User: A leucine sits beside a phenylalanine on a loop of my target, a WGR domain-containing protein from Methylococcaceae, possibly just one domain of it. I have a 76-residue minibinder for that site.

Target: MLTPVAYLEARDPARNIHRAYSIAYGQDLFGNWIVETTYGRIGAKGRTIVTIVGNEDEALKYVQKSLKRRQTAPKRIGVGYENRQS

Starting binder: MSLEEELKKAAKELKEKYKDSKNRNELIVAEFSEILEKDFLEKGKIKSFSVERKPETRQIKIISDEGAFYLPVQKQ

Backbone model:
Amino acid sequence: MLTPVAYLEARDPARNIHRAYSIAYGQDLFGNWIVETTYGRIGAKGRTIVTIVGNEDEALKYVQKSLKRRQTAPKRIGVGYENRQS
Amino acid sequence: MSLEEELKKAAKELKEKYKDSKNRNELIVAEFSEILEKDFLEKGKIKSFSVERKPETRQIKIISDEGAFYLPVQKQ
């Protein structure tokens, strides 16, 4: 079962930036460790990618790396991601 | 038995059933979809499920009040 970790938004209307990002991890029904990421425009379905990883530690490292990349967004794209837990 | 345990049991039985098939992932996804419809969705045990078909993978995502489940992401 998947454990949700975060839902983030980055908004800058002047530059038409309306991005959503979510990430979850857990085991599939066969016990494989997976990470689910969804990204796209706020309010749209977006694009979902599911990645198989070797174990729980690898899943958590993948999640941490992905979230760190969102935290560096102000330096890369000029707008930050904010947590919008639902 | 919990919903997760029921889903795992059904999935593992299909994995064993088709372990020697050349098209095992396709057969598992097809038969698991029938089980989900008849034994889970129609009985209100899950909210929905969807089958994603990509050139290299086939997977099922299941939505329930307890959370989300995947029947595996695999390449053949």

How do they meet?

Reply: That loop carries target L29 and F30, and the binder's first helix lies against them. The binder's third strand runs past the same loop and reaches the target's N-terminus and a sheet bearing I34, E36 and V50. All structures and effects on binding here are computed predictions, not measurements. Each candidate is compared with the baseline, the best design so far.

User: In the binder's first helix, L7 rests on target L29 and A11 on F30. Is L7M+A11Y likely to strengthen binding?

Reply: No, it probably weakens it greatly. No reliable pose emerges. Tyrosine may be too bulky for alanine's space, but the two swaps cannot be judged separately.

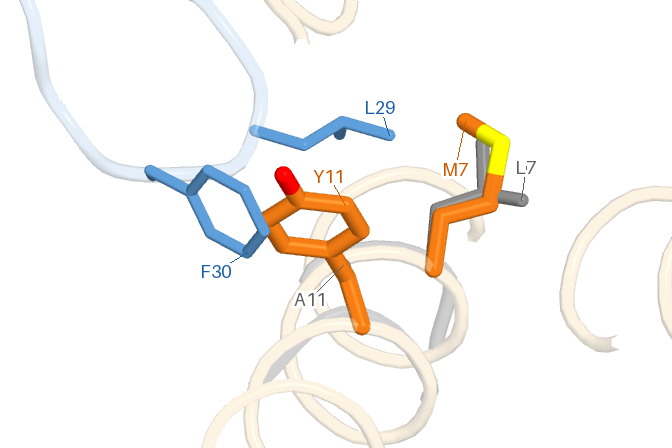
A11Y and L7M near target L29 and F30, overlaid on the baseline pose, with old side chains gray, new ones orange and target residues blue. Throughout, dashed lines are the polar contacts of just the one model drawn; some don't hold up in repeat predictions, and the text doesn't count them.

User: Binder E4 hydrogen-bonds to the backbone of target M1, F32 in the second helix packs against L29, and Q59 in the second strand grazes V50. Does E4D+F32M+Q59R outperform the baseline in predicted binding?

Reply: No, it underperforms badly, and its placement is uncertain. Aspartate shortens the reach toward M1, and methionine removes a ring from beside L29; either could matter.

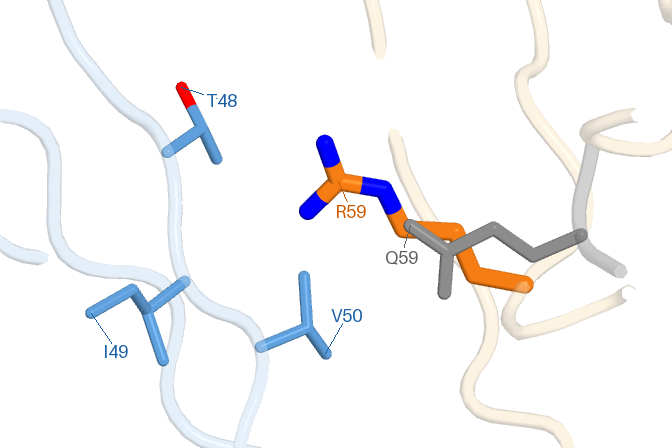
Q59R by target T48, I49 and V50, overlaid on the baseline pose.

User: Is the binder improved by L7A+Q59F+E66D? L7 contacts target L29, while Q59 and the loop residue E66 only brush V50 and M1, respectively.

Reply: It appears not; predicted binding worsens sharply, with no dependable pose. Alanine might leave a gap beside L29, though it is not tested alone.

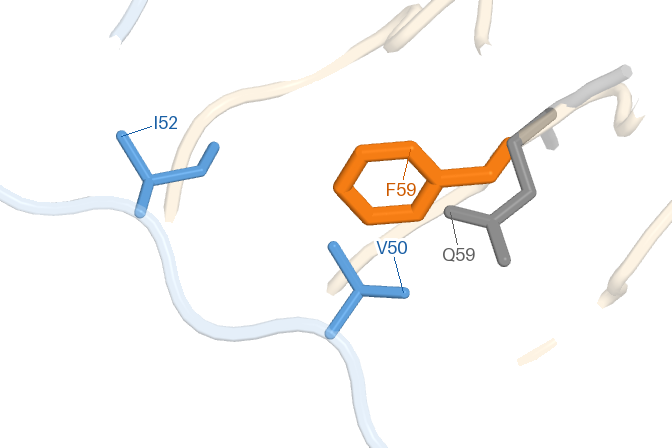
Q59F with target V50 and I52.

User: Binder E4 bonds to target M1, A11 touches F30, and G67 in the third strand just reaches M1. Does E4L+A11L+G67M improve the modelled fit?

Reply: No, predicted binding is much worse, and the complex is unresolved. Leucine cannot make E4's hydrogen bond, and the other swaps may crowd positions that held very small residues.

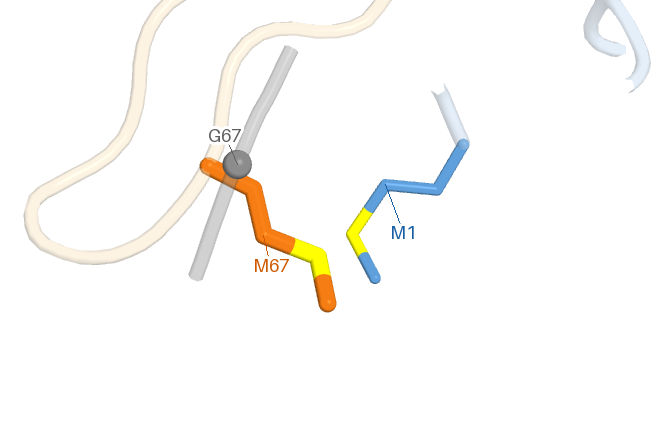
G67M beside target M1, overlaid on the baseline pose.

User: Binder F69, in the third strand, lies against target M1 and L29, and E4 bonds to M1. Is E4Q+F69H expected to lose or gain affinity?

Reply: It is predicted to lose affinity. Q4 hardly touches M1, and H69 keeps M1 but leaves L29. Binder A11 picks up L29 and E66 settles against M1, apparently too little to offset the lost hydrogen bond and the smaller, more polar ring.

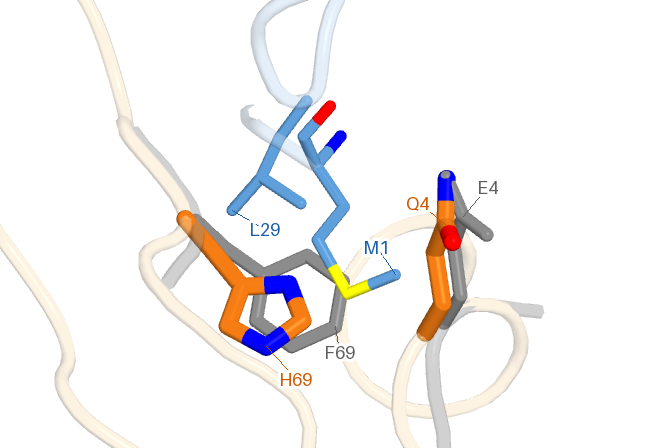
F69H and E4Q with target M1 and L29.

User: Binder A11 and K15 touch target F30. Y70, in the third strand, covers L2, I34, E36 and V50, hydrogen-bonds to E36 and pairs its backbone with L29. Predicted gain, loss or no change from A11N+K15L+Y70H?

Reply: A large loss, with no trustworthy pose. Histidine probably cannot span that mostly hydrophobic patch as tyrosine does, although both contacts with F30 are altered too.

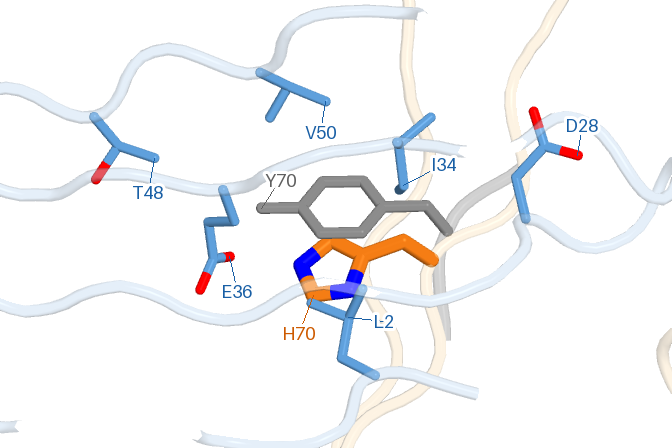
Y70H among target L2, I34, E36 and V50, overlaid on the baseline pose.

User: In the same strand, binder A68 pairs its backbone with target L2, and L71 sits on L29 and F30. Is A68D+L71Y likely to strengthen binding?

Reply: Yes, likely, and it becomes the baseline. Y71 keeps both loop contacts, D68 keeps the backbone bond, and binder A11 now reaches L29. The broad ring may cover the hydrophobic loop better, while D68 brings a negative charge close to target E36, normally unfavorable. Neither swap is isolated.

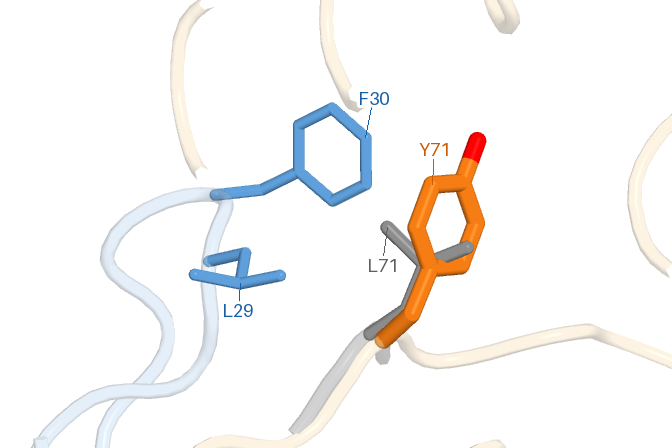
L71Y with target L29 and F30.

User: Binder I63, in the second strand, has no stable target contact, whereas F69 touches M1 and L29. Does I63T+F69R outperform the new baseline in the predictions?

Reply: No, it falls far short and has no convincing pose. A charge may be poorly suited to F69's hydrophobic spot, and threonine could loosen the binder's own packing.

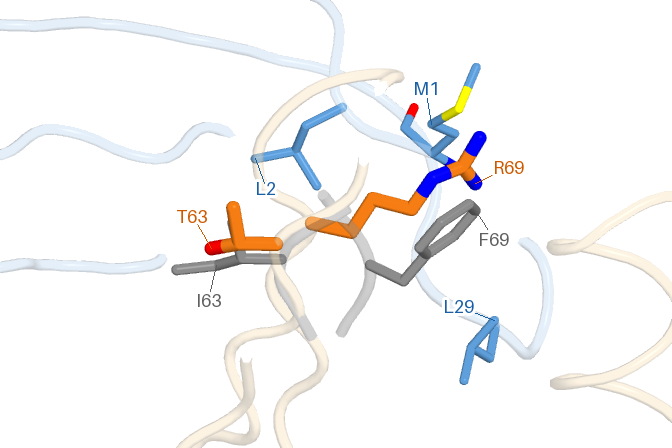
F69R and I63T near target M1, L2 and L29, overlaid on the baseline pose.

User: Binder E52, in the first strand, skims target T48, G67 skims M1, and Y70 covers the patch around I34 and E36. Is the binder improved by E52L+G67F+Y70R?

Reply: It appears not; predicted binding drops steeply and the pose is uncertain. Arginine could in principle pair with E36, but it may replace the ring's packing poorly. The bulk at 67 is another suspect.

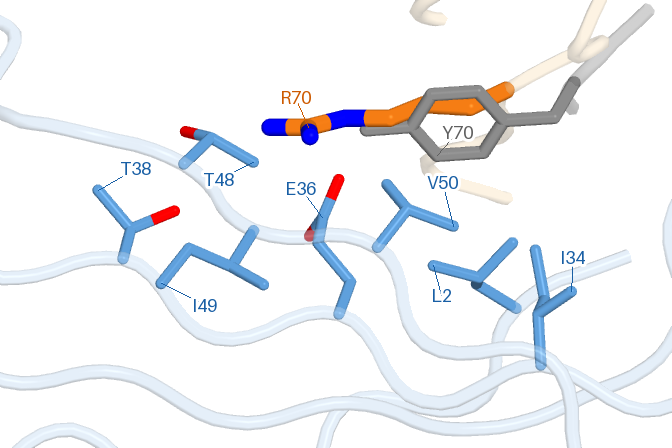
Y70R among target L2, I34, E36 and V50, overlaid on the baseline pose.

User: Binder Y70 hydrogen-bonds to target E36 from that patch, and P72, further along the strand, lies on D28 and F30. Does Y70F+P72L improve modelled complementarity?

Reply: No, predicted binding worsens greatly. F70 retains the packing and backbone pairing and adds D28, but without a hydroxyl it loses the bond to E36. L72 moves off D28 and F30 to target I52. Either the lost bond or that move could be responsible.

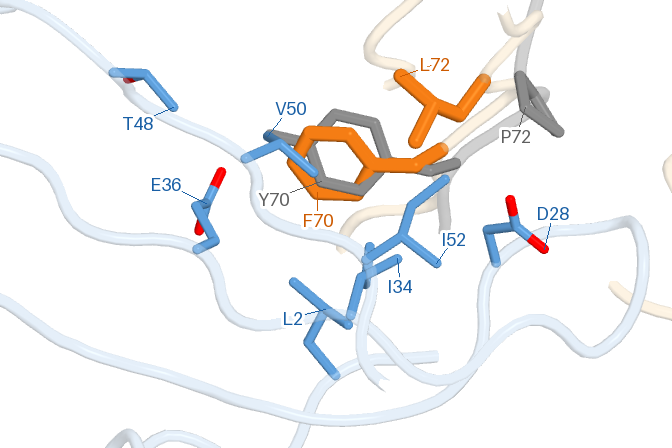
Y70F and P72L with target D28, I34, E36, V50 and I52.

User: Is I63T+P72L expected to lose or gain affinity? Again, binder I63 makes no lasting target contact, and P72 touches D28 and F30.

Reply: It is predicted to lose a great deal. T63 stays clear of the target. L72 makes backbone hydrogen bonds to target D28 and N32 and packs against D28, I34, V50 and I52. However, binder A11 leaves L29, K61 loses its salt bridge to E36, and D68 unpairs from L2. The strand seems to gain at one end while loosening at the other.

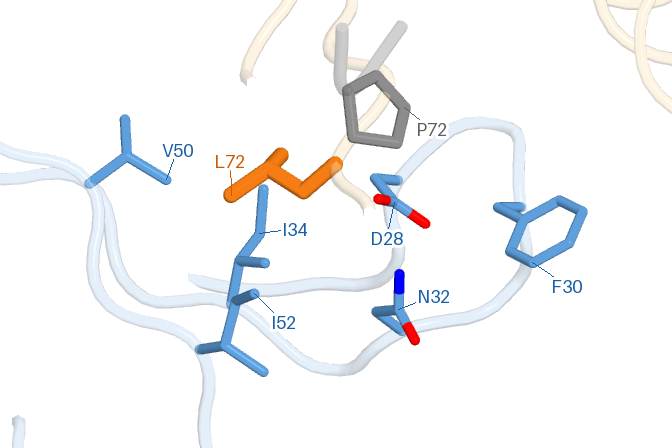
P72L with target D28, F30, N32, I34, V50 and I52.

User: Binder E4 bonds to target M1, K15 touches F30, and K61 in the second strand forms a salt bridge with E36. Predicted gain, loss or no change from E4V+K15I+K61Y?

Reply: A heavy loss, without a credible pose. Both the hydrogen bond and the salt bridge lose their side chains, and valine and isoleucine, branched near the backbone, may also unsettle the helix.

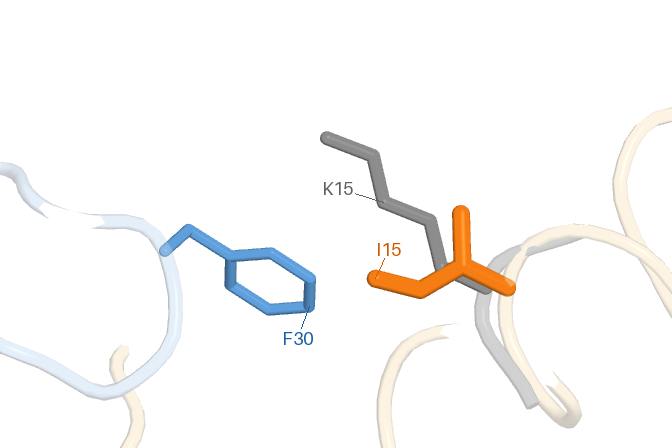
K15I beside target F30, overlaid on the baseline pose.

User: Binder I60, in the second strand, has no regular target contact, and F69 rests on M1 and L29. Is I60L+F69R likely to strengthen binding?

Reply: No, it probably weakens it severely, and no pose is well supported. F69R now appears in two large losses, which suggests arginine fits poorly where the baseline holds the phenylalanine.

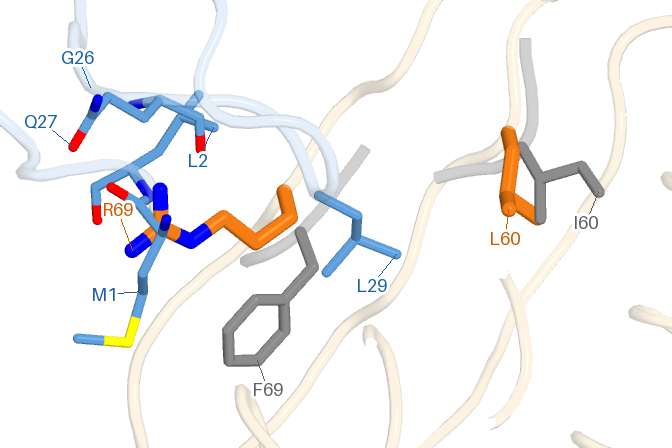
F69R and I60L near target M1, L2 and L29, overlaid on the baseline pose.

User: Binder L7 touches target L29, K61 pairs with E36, and G67 grazes M1. Does L7M+K61H+G67F outperform the baseline in predicted binding?

Reply: No, it underperforms by a wide margin and cannot be placed reliably. Mostly neutral histidine is a poor substitute in a salt bridge, but L7M and G67F also appear in earlier losses, so the cause stays open.

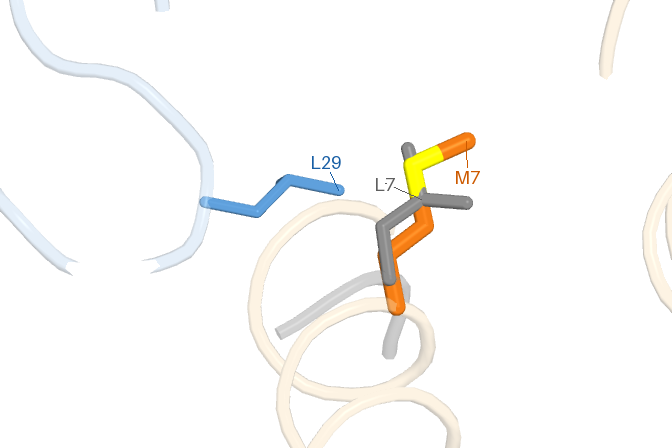
L7M beside target L29, overlaid on the baseline pose.

User: Is the binder improved by I60L+F69R+P72L? I60 makes no consistent target contact, F69 sits on M1 and L29, and P72 on D28 and F30.

Reply: It appears so; predicted binding improves, and this becomes the baseline. The pose shifts, with the third strand apparently sliding by one residue. R69 now packs against target E36 and forms a salt bridge with it. Y70 takes over M1 and L29, Y71 inherits Y70's former patch and hydrogen bonds, and L72 covers F30.

Binder E4 adds packing on M1, and L60 stays out of contact. The A11 contact with L29, the K61 salt bridge and the D68 pairing with L2 all go.

Since I60L+F69R fares so badly, P72L makes the difference in this combination, despite featuring in losses with other partners. Removing proline may free the strand to slide, which pays off when arginine can reach E36.

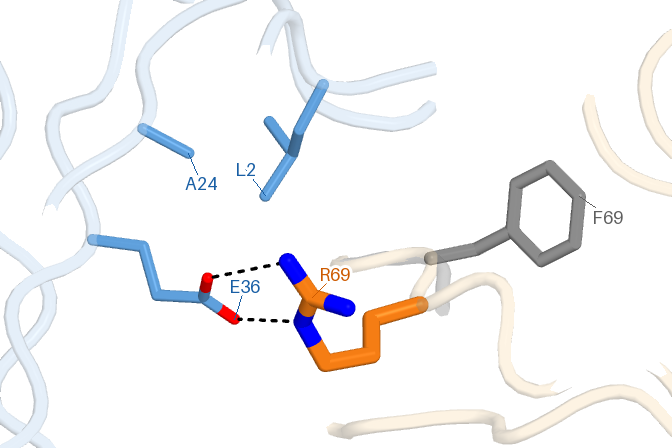
F69R with target L2, A24 and E36, the earlier binder overlaid on the variant's pose.

User: Binder L7 touches target L29, K15 touches F30, and R69 bridges to E36. Does L7I+K15Y+R69N improve the modelled fit?

Reply: No, predicted binding is far worse. I7 and Y15 keep their partners, but N69 offers E36 only a hydrogen bond. Binder K8 leaves L29, while V73 gains a backbone bond to target N32. The lost charge pairing is a plausible cause, though the helix swaps may contribute.

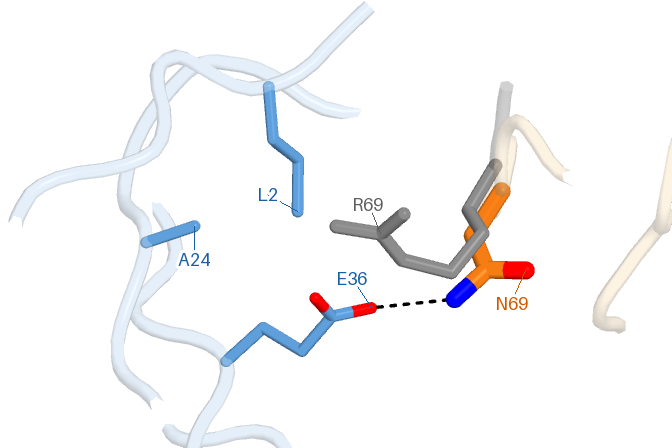
R69N with target L2, A24 and E36.

User: Which design ranks highest overall?

Reply: The one carrying I60L+A68D+F69R+L71Y+P72L. Its predicted binding is far better than the start's, and its interface is modelled with confidence.

Final binder: MSLEEELKKAAKELKEKYKDSKNRNELIVAEFSEILEKDFLEKGKIKSFSVERKPETRQLKIISDEGDRYYLVQKQ

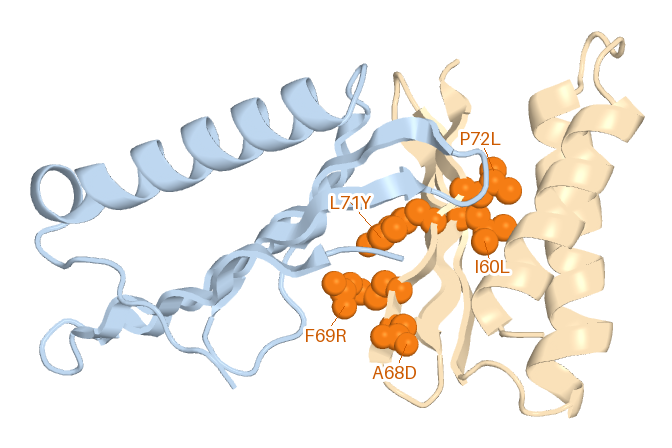
The whole final complex, with the target pale blue, the binder pale orange and side chains that differ from the start as orange spheres.

User: What does this target want from a binder?

Reply: The predictions favor hydrophobic cover for target L29 and F30, supplied by binder L7, A11, F32, Y70 and L72, plus K8 and K15, presumably through their carbon chains. They favor a tyrosine, here Y71, lying across target L2, I34 and V50, hydrogen-bonding to E36 and pairing its backbone with L29. Target E36 also seems to want a positive partner, first K61 and finally R69. At the edges, binder E4 holds the backbone of M1, Q59 touches V50, V73 bonds to D28, and V73 and K75 rest on I52.

The predictions disfavor candidates that replace that central tyrosine, leave E36 without a positive partner, enlarge binder A11 or G67, or alter E4 or L7, though all such swaps come bundled with others. F69R and P72L are favored only together, alongside I60L, so judge a swap on this strand by where its neighbors let it sit.